Mutating an antibody Fv against a PaaI family thioesterase

The target, a PaaI family thioesterase from Sphingomonadales: MALTPYAQALGIEIDHDEAGEPVLRVDYSNRVAGRPGFLHGGAMSGLMEMAGFAALQAELTRRGESMRLKPVNIQVEFMRGGTEQVTFAKGSVTRAGRRVALVNAEAWQDDRSKPIALAQIKVLLIPAE

The starting Fv: VH: EVQLVESGGGLVQPGGSLRLSCAASGFTSKYGRYHWVRQAPGKGLEWVGLIKPDSGLIIYDPKFQDRATISADNSKNTAYLQMNSLRAEDTAVYYCARQYVSYIDYWGQGTLVTVSS VL: DIQMTQSPSSLSASVGDRVTITCRASRDIYNQLNWYQQKPGKAPKVLIYYAKKLAEGVPSRFSGSGSGTDYTLTISSLQPEDFATYYCLQDERHRWTFGQGTKVEIK

The site was an acidic patch of strands and loops, including target Glu13, Asp15, Asp17, Glu18 and Asp27, with nonpolar surface at Val23, Tyr28, Val86 and Phe88. Binder residues are marked HC (heavy chain) or LC (light chain) and numbered sequentially along each chain. Each variant was built on the best design so far, called the template. All structures and effects on binding came from computational prediction, not laboratory measurement.

Given HC p.Ser29Asn, p.Tyr31His and p.Lys52Glu, predicted binding dropped sharply. In the template, HC Tyr31 lay against target His16, while HC Lys52 formed a salt bridge with target Asp15 and a hydrogen bond to the Ile14 backbone. The variant could not be placed reliably. Charge reversal beside an aspartate was a plausible cause, though it was not tested alone.

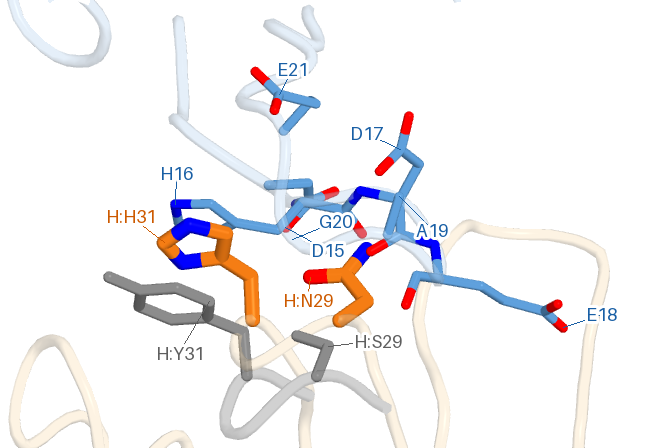
HC p.Ser29Asn and p.Tyr31His laid onto the template pose near target Asp15 to Glu21, with old side chains gray, new ones orange and target residues blue. Dashes in these pictures mark polar contacts in a single prediction; the text counts only contacts that most of the models share.

Under the LC p.Tyr30Val variant, the modelled interaction was disfavoured. Tyrosine had rested against target Tyr28 and Glu84, whereas valine met Gln85 instead. Backbone hydrogen bonds from LC Asp91 and Arg93 to target Arg25 and Asp27 also disappeared, suggesting that the large ring helped seat the light chain.

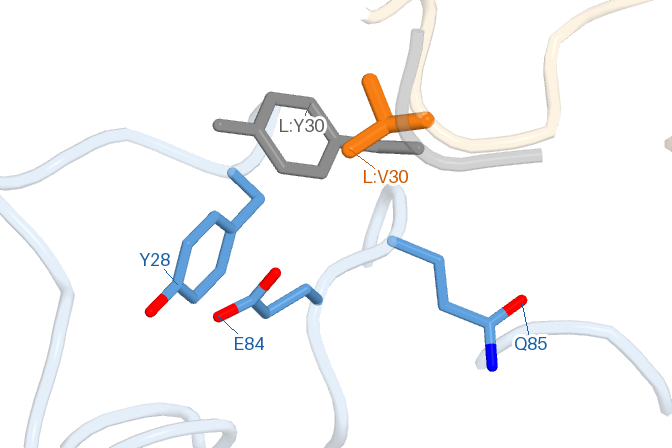
LC p.Tyr30Val with target Tyr28, Glu84 and Gln85.

Introduced into the template, HC p.Ser29Asp and p.Tyr100Phe with LC p.Asp91Pro produced a large loss in predicted binding. Both new HC residues touched target Glu18, the aspartate bringing like charges together. LC Pro91 lost the backbone hydrogen bond to target Arg25, and LC Arg93 traded its bond to target Asp27 for a salt bridge with Glu13. Proline may have distorted the loop.

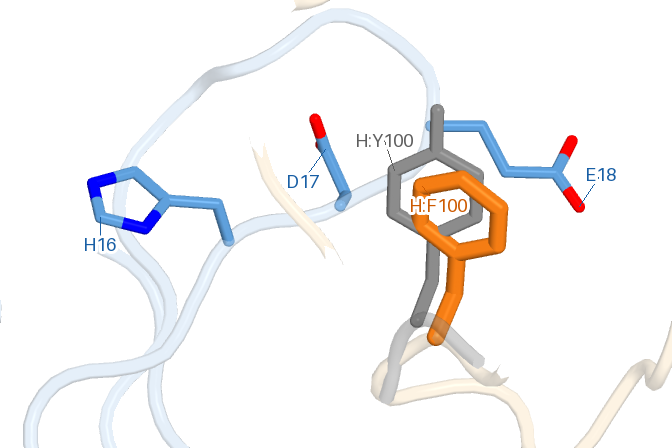
HC p.Tyr100Phe with target His16, Asp17 and Glu18.

With HC p.Tyr31Leu and p.Val101Pro and LC p.Tyr50Leu, affinity was estimated to be far lower than the template's. HC Tyr31 had contacted target His16, while HC Val101 and LC Tyr50 together covered target Val23, Val86 and Phe88. No dependable pose emerged, perhaps because so much nonpolar packing was disturbed at once.

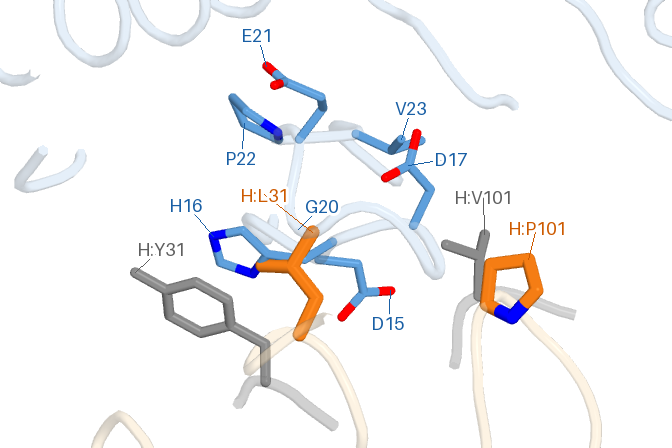
HC p.Val101Pro and p.Tyr31Leu laid onto the template pose near target His16, Asp17 and Val23.

Variant HC p.Tyr100Phe behaved in the model as an improved binder and became the template. Without its hydroxyl, the ring kept target Asp17 and Glu18 and also reached His16, so it apparently served as a packing surface. The earlier loss involving this mutation therefore probably arose from its companions.

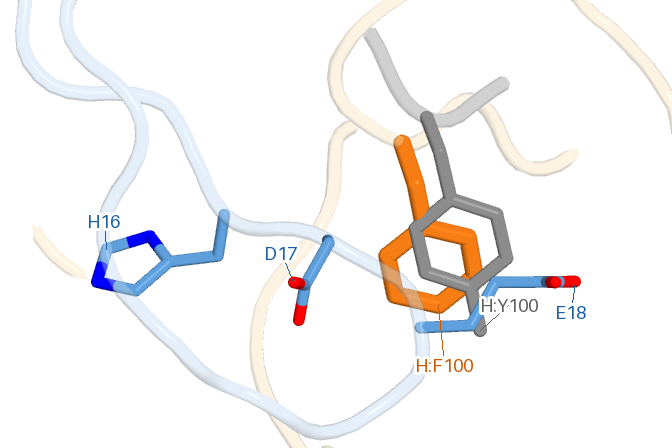
HC p.Tyr100Phe beside target His16, Asp17 and Glu18.

Predicted binding by the variant with HC p.Arg33Tyr and p.Asp54Glu and LC p.Glu92Tyr surpassed the template's, and all three were carried forward. HC Tyr33 replaced salt bridges to target Glu13 and Asp15 with packing and a hydrogen bond at Asp15. HC Glu54 only grazed target His16, which aspartate had lain against. LC Tyr92 settled on target Asp27 and hydrogen-bonded to the Tyr28 backbone, plausibly suiting this acidic loop better than the loosely engaged glutamate.

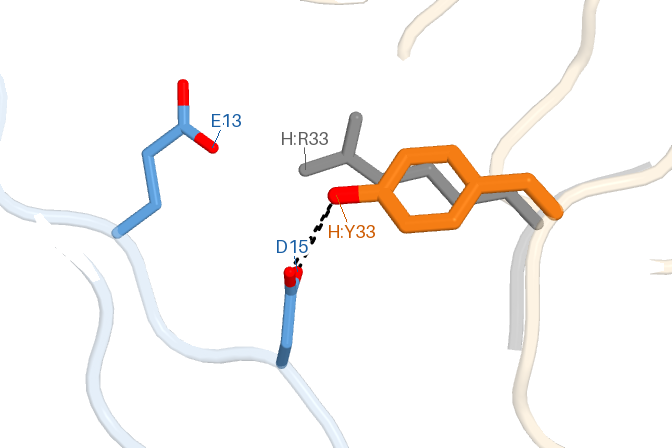
HC p.Arg33Tyr with target Glu13 and Asp15.

Given HC p.Thr28Ser and p.Tyr106Glu and LC p.Gln32Gly, computed binding fell steeply, with no reliable pose. HC Thr28 had been peripheral, but HC Tyr106 had hydrogen-bonded to target Glu18, and LC Gln32 to target Asp27 while touching Val86. The new glutamate probably repelled its acidic partner, and glycine offered no side chain to replace the amide.

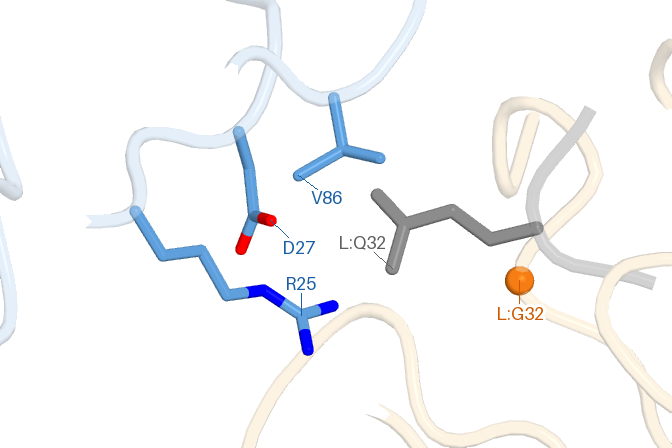
LC p.Gln32Gly with target Arg25, Asp27 and Val86.

Under HC p.Ser102Thr, the predicted interaction was essentially unaffected, and the template was retained. Serine had made no lasting contact and threonine merely brushed target Asp17, so the added methyl group seemed to find little to bury.

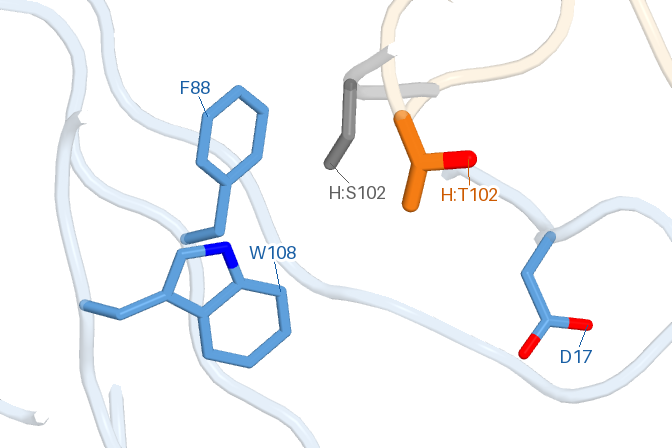
HC p.Ser102Thr with target Asp17, Phe88 and Trp108.

Introduced together, HC p.Tyr33Arg and p.Leu57Glu and LC p.Tyr92Glu produced a loss in modelled binding. HC Arg33 regained salt bridges to target Glu13 and Asp15, but HC Lys52 lost its own. LC Glu92 gave up the tyrosine's hold on target Asp27 and Tyr28, and HC position 57 had no steady contact in either form. The tyrosine pair thus appeared preferable to the original charged residues, although the extra acid could have contributed.

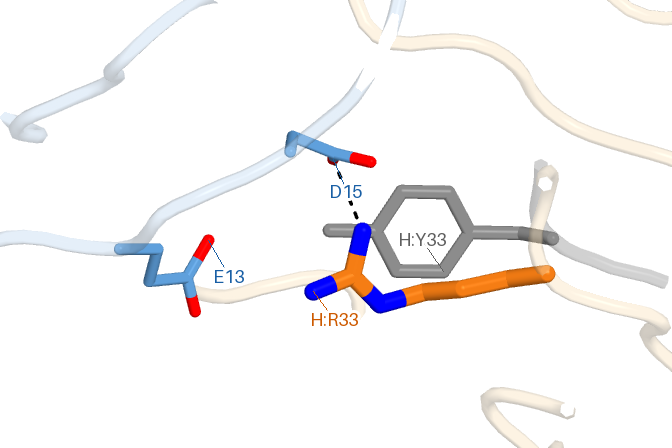
HC p.Tyr33Arg with target Glu13 and Asp15.

The HC p.Ser29Val variant's affinity was estimated to be lower than the template's. A backbone-to-backbone hydrogen bond with target Glu18 vanished, and HC Val101 lost contact with target His16 and Asp17. Branched valine may have shifted the loop, which is one way a side chain can govern a backbone bond.

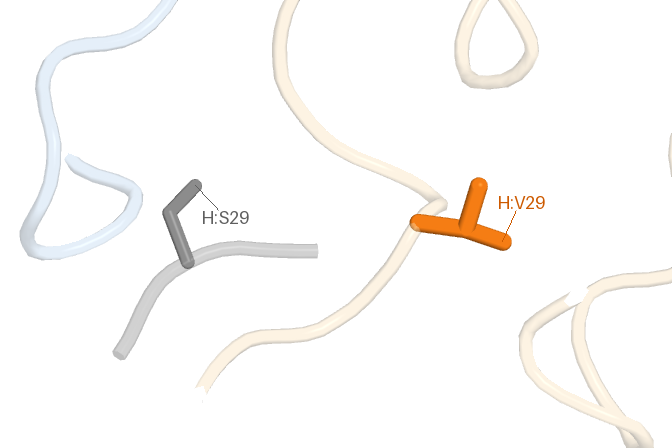
HC p.Ser29Val, with the template laid onto the variant's pose.

The variant with HC p.Ser102Asp and LC p.Tyr30Asp and p.Lys53Glu behaved in prediction as a severely compromised binder. It removed the LC ring that met target Tyr28 and Glu84, reversed a charge near target Asp110 and Asp111, and charged a previously idle HC position. No trustworthy pose remained, as might be expected from adding three carboxylates opposite an acidic surface.

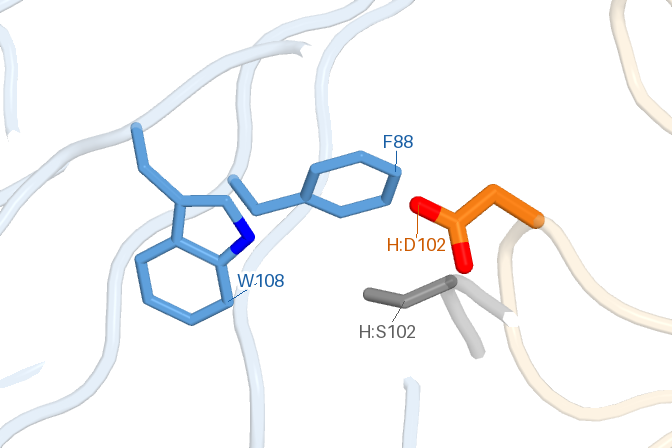
HC p.Ser102Asp laid onto the template pose near target Phe88 and Trp108.

Computed binding with HC p.Thr28Lys and p.Asp105Ser and LC p.Trp96Tyr exceeded the template's, making this the new template. HC Lys28 and Ser105 only skimmed target Glu18, and neither ring at LC position 96 made steady contact. The contacts did not explain the gain, though a more positive net charge may have helped.

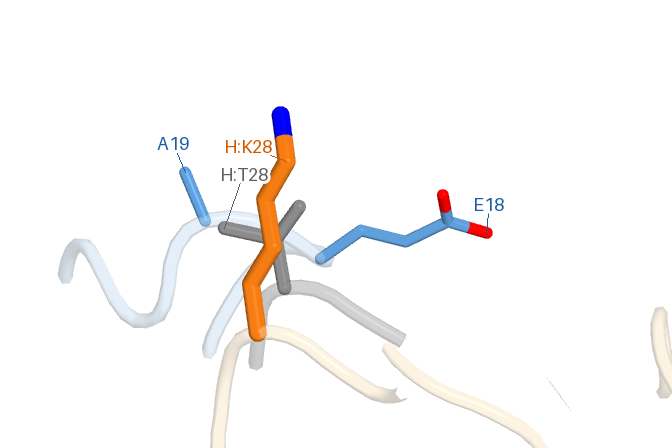
HC p.Thr28Lys with target Glu18 and Ala19.

Given the reversions HC p.Lys28Thr, p.Glu54Asp and p.Phe100Tyr, predicted binding stayed about level, and the template was kept. HC Thr28 remained marginal, and HC Tyr100 still met target Asp17 and Glu18. HC Asp54 lost a hydrogen bond that glutamate by now made to target His16, and HC Lys52 lost its salt bridge. These effects were presumably small or offsetting.

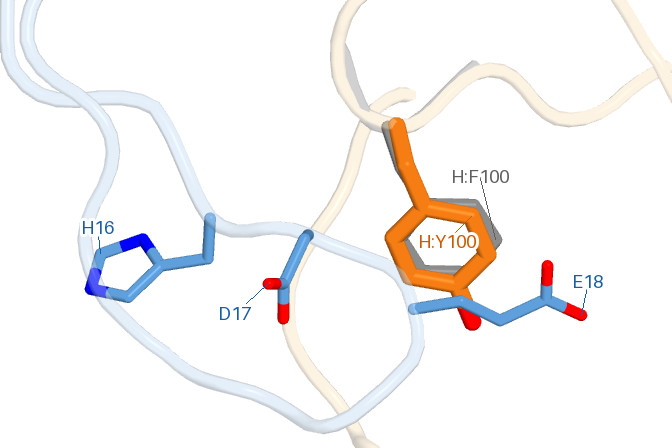
HC p.Phe100Tyr with target His16, Asp17 and Glu18.

Under LC p.Tyr92Ala, the computed interaction was disfavoured. Alanine scarcely reached target Asp27 and lost the hydrogen bond to the Tyr28 backbone. This single mutation suggested that the tyrosine contributed in its own right, beyond displacing a negative charge.

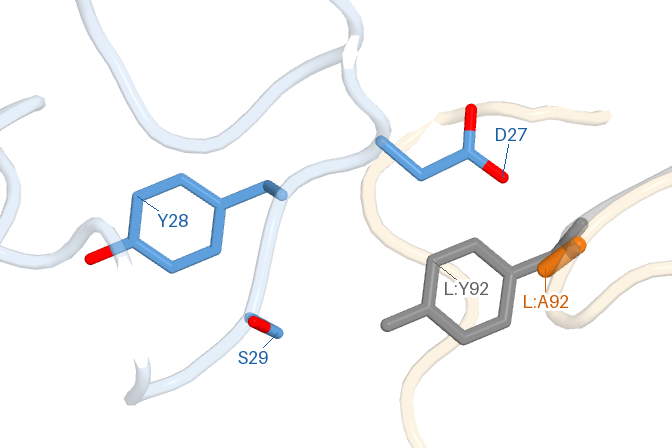
LC p.Tyr92Ala with target Asp27, Tyr28 and Ser29.

Introduced into the template, HC p.Gln99Trp and p.Phe100Asn with LC p.Tyr30Lys produced a large predicted loss in binding, and no credible pose. The rings lying on target Asp17 and Glu18 and on Tyr28 and Glu84 were both removed, while bulky tryptophan replaced a glutamine that had hardly reached target Arg25. Added positive charge apparently could not compensate.

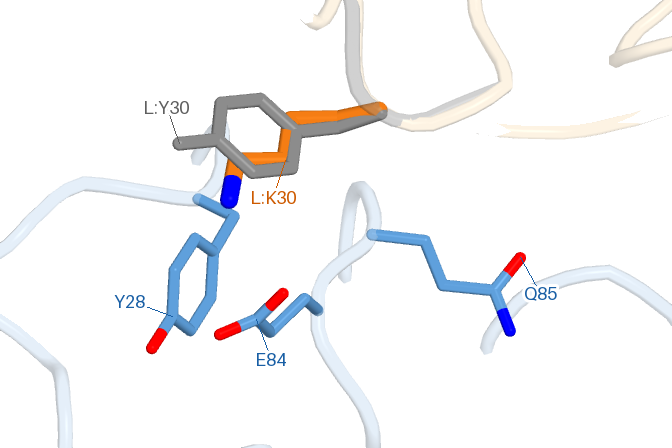
LC p.Tyr30Lys laid onto the template pose near target Tyr28, Glu84 and Gln85.

The best design carried HC p.Thr28Lys, p.Arg33Tyr, p.Asp54Glu, p.Tyr100Phe and p.Asp105Ser with LC p.Glu92Tyr and p.Trp96Tyr. It was predicted to bind far better than the starting Fv, through a confidently modelled interface.

Its sequence: VH: EVQLVESGGGLVQPGGSLRLSCAASGFKSKYGYYHWVRQAPGKGLEWVGLIKPESGLIIYDPKFQDRATISADNSKNTAYLQMNSLRAEDTAVYYCARQFVSYISYWGQGTLVTVSS VL: DIQMTQSPSSLSASVGDRVTITCRASRDIYNQLNWYQQKPGKAPKVLIYYAKKLAEGVPSRFSGSGSGTDYTLTISSLQPEDFATYYCLQDYRHRYTFGQGTKVEIK

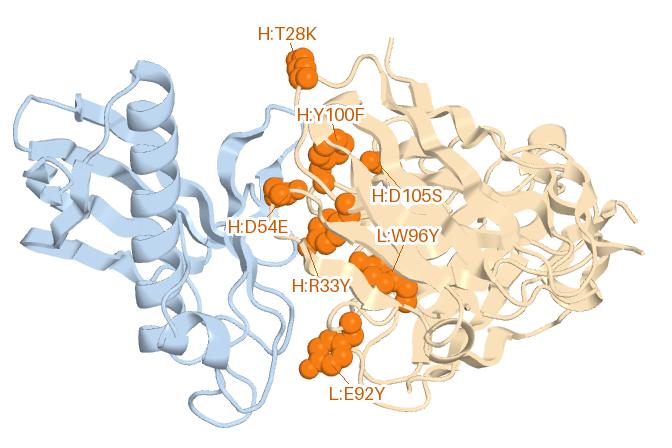
The final complex, with the target pale blue, the binder pale orange and side chains that differ from the start as orange spheres.

Overall, the predictions favoured aromatic packing and hydrogen bonds across this acidic site. Single mutations supported LC Tyr30 against target Tyr28 and Glu84, LC Tyr92 against target Asp27, and small HC Ser29 beside target Glu18. They also supported HC Phe100, although tyrosine was tolerated there in a later combination. Less directly, the models favoured HC Tyr33 and Lys52 at target Asp15, HC Tyr31 at target His16, HC Tyr106 at target Glu18, and HC Val101 with LC Gln32 and Tyr50 over the nonpolar patch. They disfavoured shrinking the contact rings, valine at HC position 29, and combinations that put proline into contact loops or added net negative charge.